# Antibody mutations at the surface of a Burkholderiaceae putative transcriptional regulator

The target is a putative transcriptional regulator from Burkholderiaceae (residues written without a prefix): MKSAKQLIDELCADGFTQARIAELAEVTQATISRMQAGVSEGRAGTLRKLFEIHQQHFGDKTAEQVAA

The starting antibody Fv (heavy chain H:, light chain L:, each numbered sequentially): VH: QVQLQESGPGLVKPSETLSLTCTVSGGSVRNILYWWGWIRQPPGKGLEWIGSINYRGTTKYNPSLKSRVTISVDTSKNQFSLKMNSMTAADTAVYYCARVTYKEDKNAPPRAALSFDYWGQGTLVTVSS VL: QSALTQPPSVSGAPGQRVAISCTGSSANIGAGNYVHWYQQLPRTAPKLLIYGNKPGHSGVPDRFSGSQSGTSASLVITGLQPEDEADYFCQSYDNSLEALVFGTGTKVTVL

Folding the sequences together gives this model.
């Protein structure tokens, strides 16, 4: 299972900002920054939302590439 | 791919409550990447954003309408809904549901980049006694 | 008193260039907020045409382009076609109103 840091790093490498991840996960940008830095794993609910964001984004991207 | 369809009554009496439902197919209201919105258009006039909701039930409303609008989501039915109280003739319009998406940009806050990428066909609501 | 103002109509012959302005303020376009454009064909729902300065979907012809500068934005249609006859709306976010706002709309007529 990927860590919060891994999920955030992969989203940001693919164009997300911490601000967008925070808005989607309904937490502060400071919370995302601390999780990306490895200072905090965050709450289980936030980790679940990060996993959902990651899964939907990379799933949507794969479907878009196949359709093109 | 994603399709949205409005349903509800086309005629509402003054002072009564409008109730509309949007059914989503080819996609899910549970998708964390998107919000789901309502927009209206009086006949022959422009567009007005009413409000939006995400899968968890978090809402954002046009402040000009907030006092009489409630948007809700039913993830089990893949639907979201609009209720608007105290309808008047000025509320006669075509009502659309739409999916809300974001443009990626590290130089701008997400709310500054929101757009509506899929729309329902719209339903005319007439307020008449 | 709309937050985003557009000319009510523009027209052109097939093959000509038309431009649609979207005039905002420091609270919306002037704050750097993106401008999006929608095409509404007669008796149909609006459709996202331009998403920021990019095509809104893969079927948008190259002849449509959007730009913004200062407090204004522009949608340009080159090589105007009969099927481009529609209403066009700009949209942005207004920081002062705390709302998503649409322009007043422009009817494009192909002569």
């Amino acid at each position: 299972m990927k860590s919060a840091k891994q999920l955030i790093d992969e989203l940001c490498a693919d164009g997300f900002t911490q601000a967008r991840i925070a808005e989607l996960a309904e937490v502060t940008q400071a919370t995302i920054s601390r999780m990306q830095a490895g200072v905090s794993e965050g709450r289980a609910g936030t980790l679940r939302k990060l996993f959902e964001i990651h899964q939907q984004h990379f799933g949507d991207k794969t479907a878009e590439q196949v359709a093109a | 791919q994603v399709q949205l369809q409005e349903s509800g009554p086309g005629l509402v009496k003054p002072s009564e409550t409008l109730s509309l439902t949007c059914t989503v197919s080819g996609g899910s209201v549970r998708n964390i990447l998107y919000w789901w919105g309502w927009i209206r258009q009086p006949p022959g006039k422009g567009l007005e954003w009413i409000g939006s909701i995400n899968y968890r039930g978090t809402t954002k409303y046009n402040p000009s309408l907030k006092s009489r609008v409630t948007i809700s989501v039913d993830t089990s039915k893949n639907q979201f809904s609009l209720k608007m109280n105290s309808m008047t003739a000025a509320d006669t319009a075509v009502y659309y549901c739409a999916r809300v998406t974001y443009k990626e940009d590290k130089n701008a806050p997400p709310r500054a980049a929101l757009s509506f990428d899929y729309w329902g066909q719209g339903t005319l609501v007439t307020v008449s006694s | 008193q709309s937050a985003l103002t557009q000319p009510p109509s523009v027209s052109g012959a097939p093959g000509q260039r038309v431009a649609i302005s979207c005039t905002g303020s420091s609270a919306n376009i002037g704050a750097g907020n993106y401008v999006h454009w929608y095409q509404q064909l007669p008796r149909t729902a609006p459709k996202l045409l331009i998403y920021g300065n990019k095509p809104g979907h893969s079927g948008v012809p190259d002849r449509f382009s959007g730009s913004q500068s200062g407090t204004s934005a522009s949608l340009v249609i080159t090589g105007l076609q009969p099927e481009d006859e529609a209403d066009y709306f700009c949209q942005s976010y207004d920081n002062s109103l705390e709302a998503l706002v649409f322009g007043t709309g422009t009817k494009v007529t192909v002569l």

All structures and outcomes here are computed rather than measured, and real binding may differ.

## Polar contacts and CDR-H3

The H:N31D mutant, modelled with the target, is seemingly a much weaker binder than the starting design. In CDR-H1, H:N31 rests against Q56 and hydrogen-bonds to it, whereas the mutant has no reliable pose. Aspartate cannot donate a side-chain hydrogen bond, and nearby D60 may repel it.

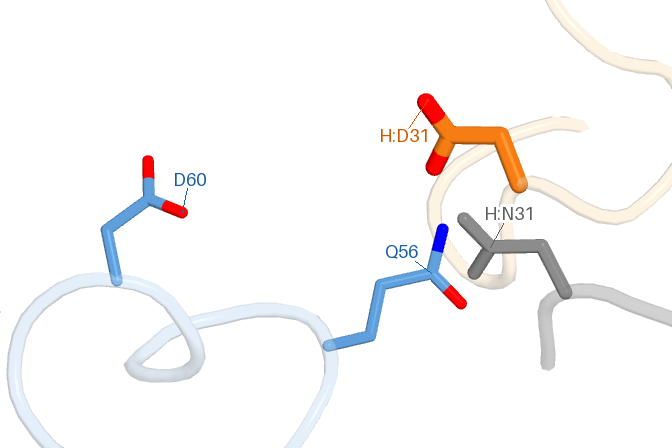
H:N31D beside Q56 and D60, with the old side chain gray, the new one orange and target residues blue. Each close-up shows one of several predicted models, with close polar atoms joined by dashes; the text counts only contacts that most of the models share.

For H:T58D + H:Y102S, predicted affinity declines. H:T58 in CDR-H2 hydrogen-bonds to E26, and H:Y102 in CDR-H3 lies against R20 and L24. The model cannot place the mutant with confidence. An acid facing E26 or the loss of the ring could be responsible.

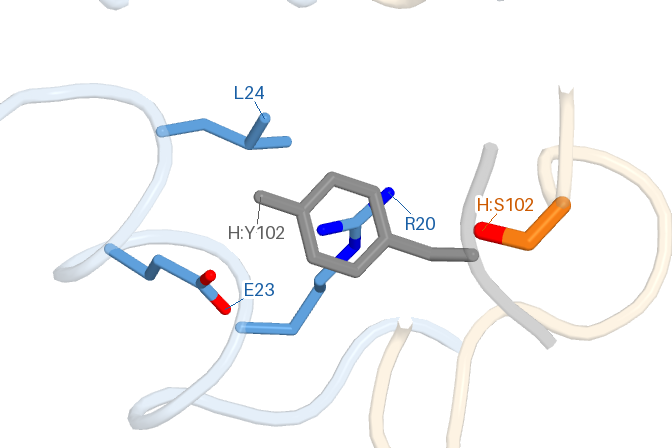
H:Y102S with R20, E23 and L24.

Given H:T101K, the mutant is expected to match the current lead, still the starting design. The CDR-H3 threonine has no consistent contact, while lysine forms a salt bridge with E64, and H:K106 gains a backbone hydrogen bond to G15. H:P110 leaves A19 and R20, however, which may cancel the gains.

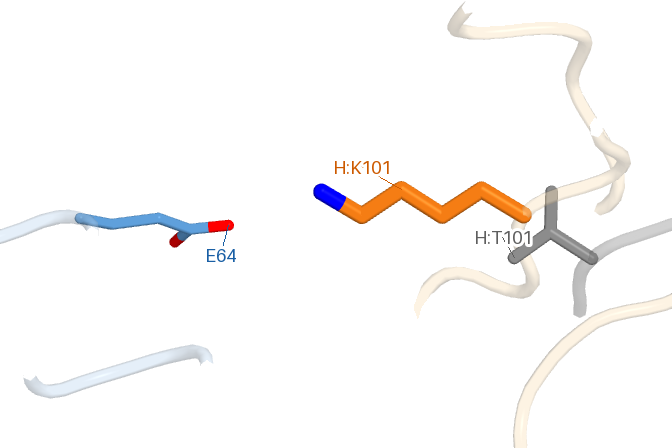
H:T101K with E64.

The modelled H:Y102V mutant seems no different as a binder. Valine gives up L24, but still touches R20 and adds a backbone hydrogen bond to it. An aromatic ring appears unnecessary here.

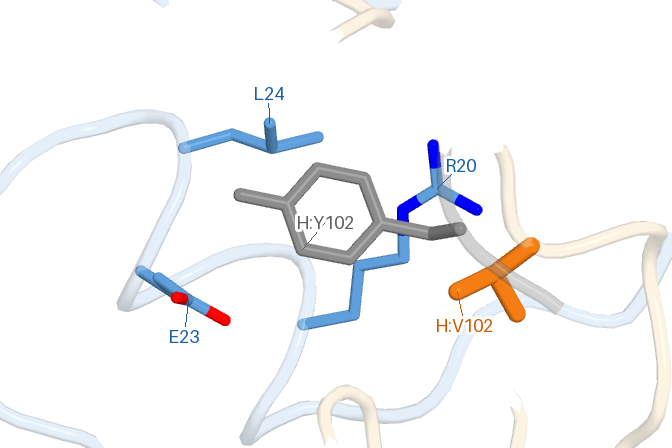
H:Y102V with R20, E23 and L24.

## The hydrophobic patch and the salt bridges

With H:L33A, predicted affinity falls far below that of the current lead. This CDR-H1 leucine nestles among F16, I53, Q56 and H57, and with alanine no dependable pose emerges. A methyl group is probably too small to cover this partly hydrophobic patch.

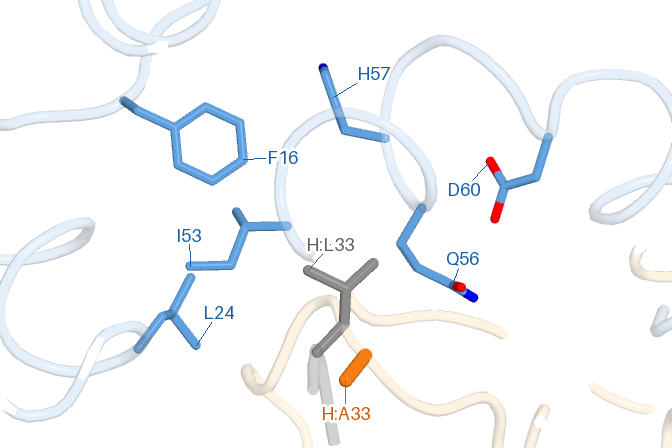
H:L33A with F16, L24, I53, Q56, H57 and D60.

Given H:R56A + H:E104S, binding is expected to stay about level. Two salt bridges go: H:R56 in CDR-H2 with E26, and H:E104 in CDR-H3 with R20. Alanine only grazes E26, serine brushes G15 and T17, and H:P110 loses A19. The bridges may be worth little, or removing the arginine's positive charge from beside K49 may compensate.

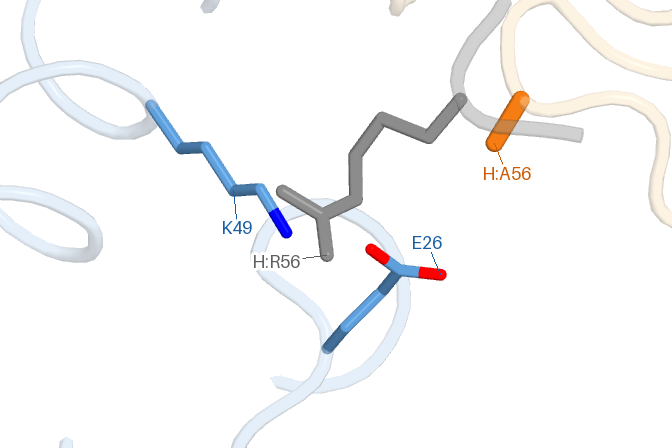
H:R56A with E26 and K49.

In the model, H:E104D appears to bind as well as the current lead. Aspartate is one carbon shorter than glutamate but preserves the salt bridge with R20, so the chemistry hardly changes.

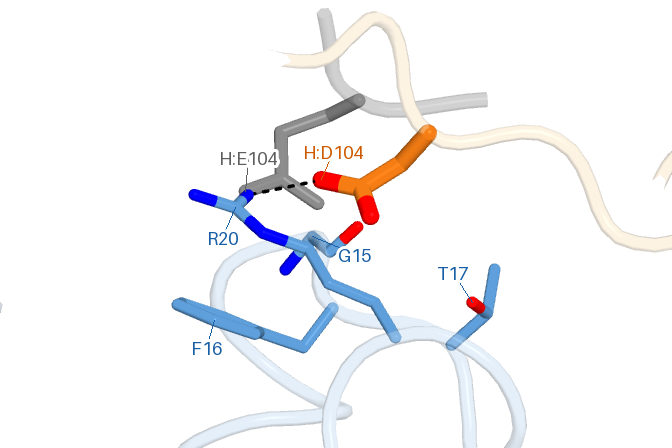
H:E104D with G15, F16, T17 and R20.

For H:R56Y + L:S58Q, predicted affinity improves, and this mutant becomes the current lead. Tyrosine trades the E26 salt bridge for hydrogen bonds to R48 and E52, and lies against K49 without repelling it. A neutral ring with a hydroxyl plausibly suits this mixture of charges. Neither serine nor glutamine at L:58, in CDR-L2, keeps a target contact, so tyrosine is the likelier cause, although the two are not tested separately.

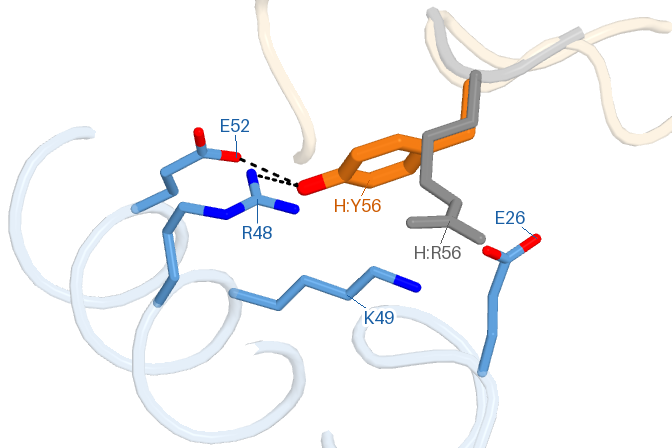
H:R56Y with E26, R48, K49 and E52.

## CDR-H3 along the R20 helix

Given H:P110T, the mutant is expected to equal the current lead. Proline touches A19, R20 and E23, while threonine retains only E23. The other two contacts evidently add little.

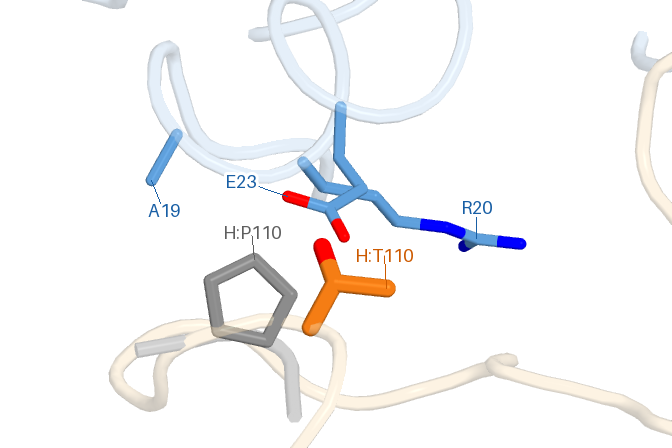
H:P110T with A19, R20 and E23.

The H:Y102W + H:K106R mutant, once modelled, also seems neither stronger nor weaker. Tryptophan leans on R20 just as tyrosine does, so its larger ring finds no new partner. Further along CDR-H3, lysine rests on T17, which arginine only skims.

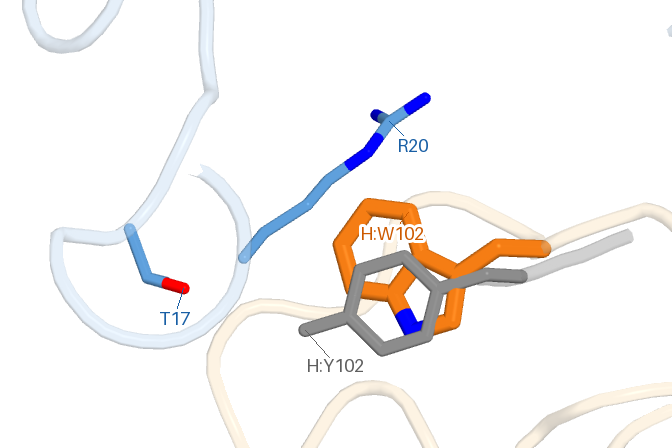
H:Y102W with T17 and R20.

## CDR-H1 and CDR-H2 facing the E52 helix

With H:L33K + H:Y56N, predicted affinity drops steeply, and the model settles on no convincing pose. Lysine puts a charge where leucine meets I53, Q56 and H57, while asparagine removes the tyrosine that reaches R48, K49 and E52. The earlier alanine result casts suspicion on H:L33K, but both mutations may contribute.

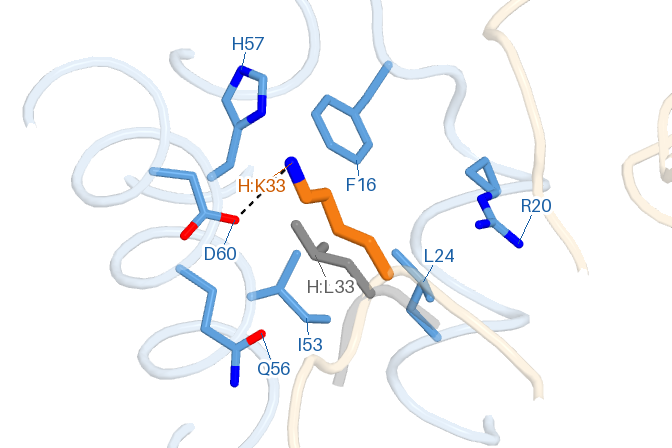
H:L33K with F16, R20, L24, I53, Q56, H57 and D60.

Given H:Y55R, the mutant is expected to surpass the current lead, and it takes over that role. The CDR-H2 tyrosine hydrogen-bonds to E52, whereas arginine makes only glancing contact with it. CDR-H1 also shifts: H:N31 moves its hydrogen bond from Q56 to D60, H:I32 exchanges K49 for Q56, and H:L33 loses I53. Attraction to the acidic E52 may help, but these contacts do not clearly explain the gain.

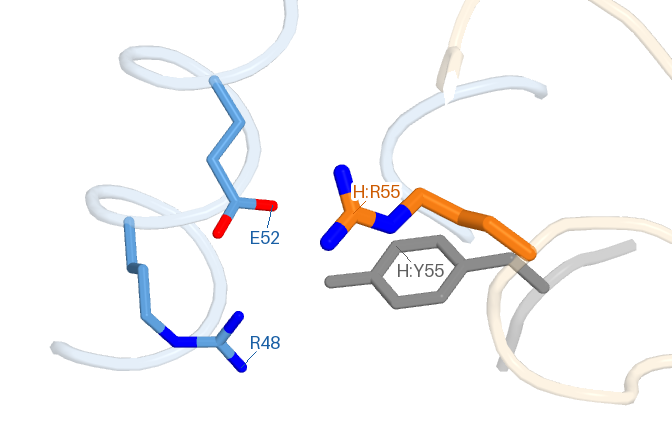
H:Y55R with R48 and E52.

Modelled with the target, H:Y56S + H:Y102P is seemingly on a par with the current lead. Serine loses tyrosine's contact with K49 and hydrogen bond to E52, and just brushes E26, while proline stays against R20. The CDR-H1 shifts reverse, and H:N54 loses a hydrogen bond to E26. The ring at H:56 thus looks dispensable in this setting, unless proline offsets its loss.

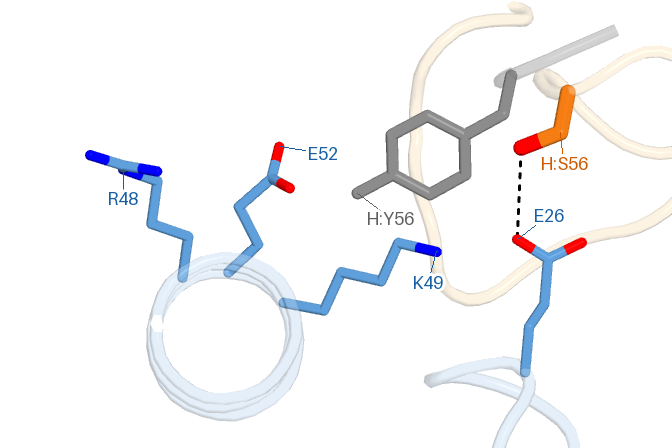
H:Y56S with E26, R48, K49 and E52.

For H:N31E + H:E104M, the prediction is a large decline in affinity, with no trustworthy pose. In the current lead, H:N31 touches Q56 and hydrogen-bonds to D60, while H:E104 no longer holds a consistent contact. As with H:N31D, an acid near D60 is the likely problem, though methionine cannot be cleared.

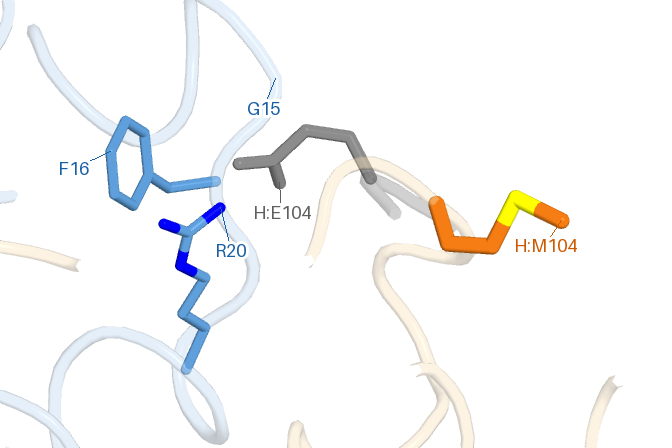
H:E104M with G15, F16 and R20, the mutant overlaid on the earlier design's pose.

## Around R20 and E26

Given H:Y102I + H:A108V, the mutant is expected to outdo the current lead and is carried forward. Isoleucine keeps tyrosine's contact with R20 and adds a backbone hydrogen bond to it, while H:D105 gains a hydrogen bond to T17. Neither residue at H:108, also in CDR-H3, steadily touches the target. Valine at H:102 made the same backbone bond without benefit, so that bond alone is an unlikely explanation. Either mutation might help by adjusting the loop's shape.

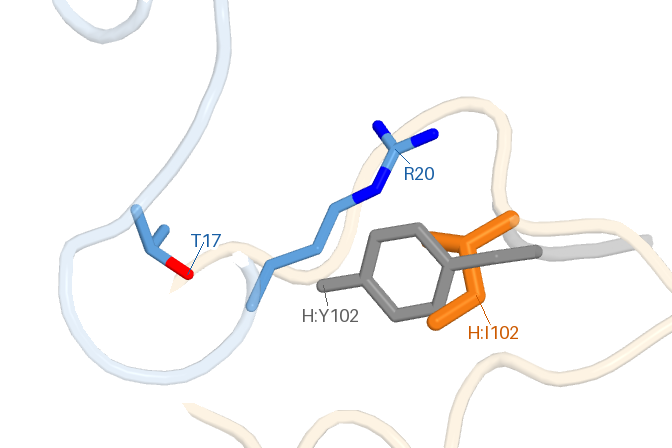
H:Y102I with T17 and R20.

The H:Y56R reversion, in the model, appears to be a far weaker binder. Tyrosine lies against E26 and K49; arginine restores the E26 salt bridge but again brings positive charge close to K49. Hydrogen bonds from H:N54 and H:T58 to E26 vanish, as does the one from H:D105 to T17. Meanwhile H:N31 and H:Y34 regain bonds to Q56 and D60, and H:E104 meets G15. Arginine may cost more here than in the starting design because it now adjoins H:R55, crowding positive charges together.

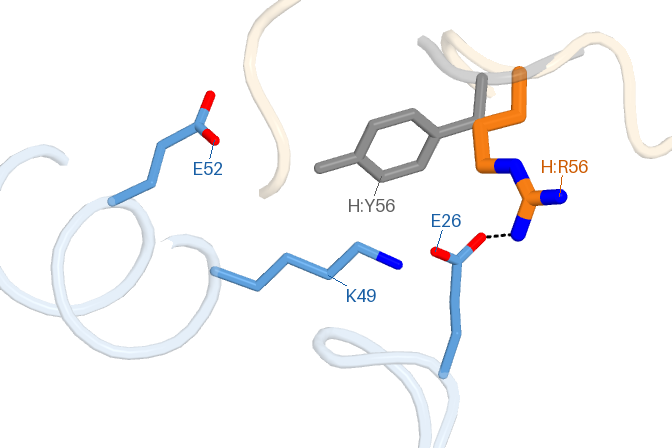
H:Y56R with E26, K49 and E52.

With H:I102R + H:D105N, predicted affinity declines from the current lead. Arginine still touches R20, but loses the backbone hydrogen bond and sets like charges side by side. Asparagine abandons the aspartate's bond to T17 and its contacts with T17 and R20, only grazing G15. H:P110 loses A19, while H:N31, H:I32 and H:Y34 gain contacts with Q56, L24 and D60, respectively. Both mutations make the loop more positive near R20, a plausible reason for the decline.

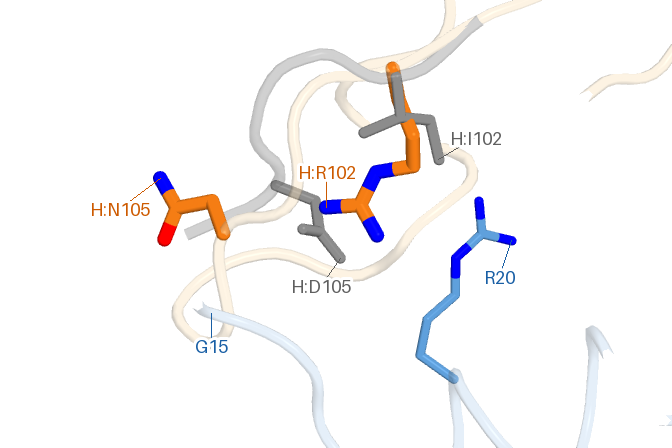
H:I102R + H:D105N with G15 and R20, the old binder overlaid on the new pose.

## What this target wants from a binder

The best design carries H:Y55R + H:R56Y + H:Y102I + H:A108V + L:S58Q and is predicted to bind far better than the starting design, with a moderately confident interface.

Its sequence is: VH: QVQLQESGPGLVKPSETLSLTCTVSGGSVRNILYWWGWIRQPPGKGLEWIGSINRYGTTKYNPSLKSRVTISVDTSKNQFSLKMNSMTAADTAVYYCARVTIKEDKNVPPRAALSFDYWGQGTLVTVSS VL: QSALTQPPSVSGAPGQRVAISCTGSSANIGAGNYVHWYQQLPRTAPKLLIYGNKPGHQGVPDRFSGSQSGTSASLVITGLQPEDEADYFCQSYDNSLEALVFGTGTKVTVL

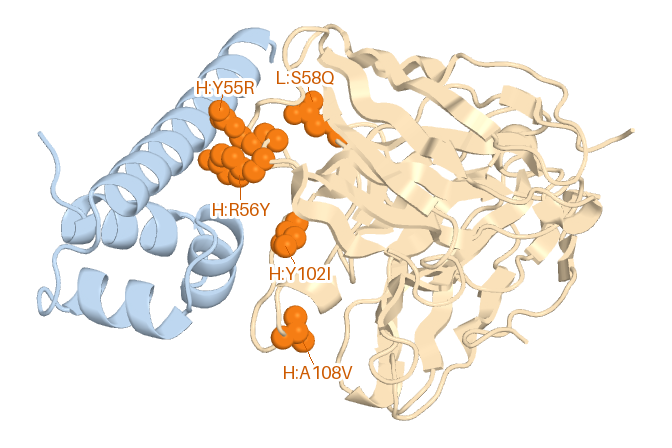
The final complex, with the target pale blue, the binder pale orange and side chains that differ from the start as orange spheres.

The predictions favor an interface carried by the three heavy-chain loops. In CDR-H1, they favor a sizeable hydrophobic residue at H:33, where leucine joins H:I32 in covering I53 and Q56, and a neutral amide at H:31. Shrinking H:33 fares badly, as does every mutant with a charge at either position.

In CDR-H2, they favor arginine at H:55, which forms a salt bridge with E52 in the final model, next to an uncharged residue such as tyrosine at H:56. H:N54 and H:T58 supply hydrogen bonds to E26. A second arginine at H:56 is best avoided, and an acid at H:58 is suspect.

In CDR-H3, they favor a nonpolar or aromatic side chain at H:102 against R20, with isoleucine in the best design, and H:D105 beside T17 and R20. Added positive charge near R20 looks unfavorable, while H:104 and H:110 tolerate some change. Across this surface, avoiding like charges seems to matter more than adding salt bridges.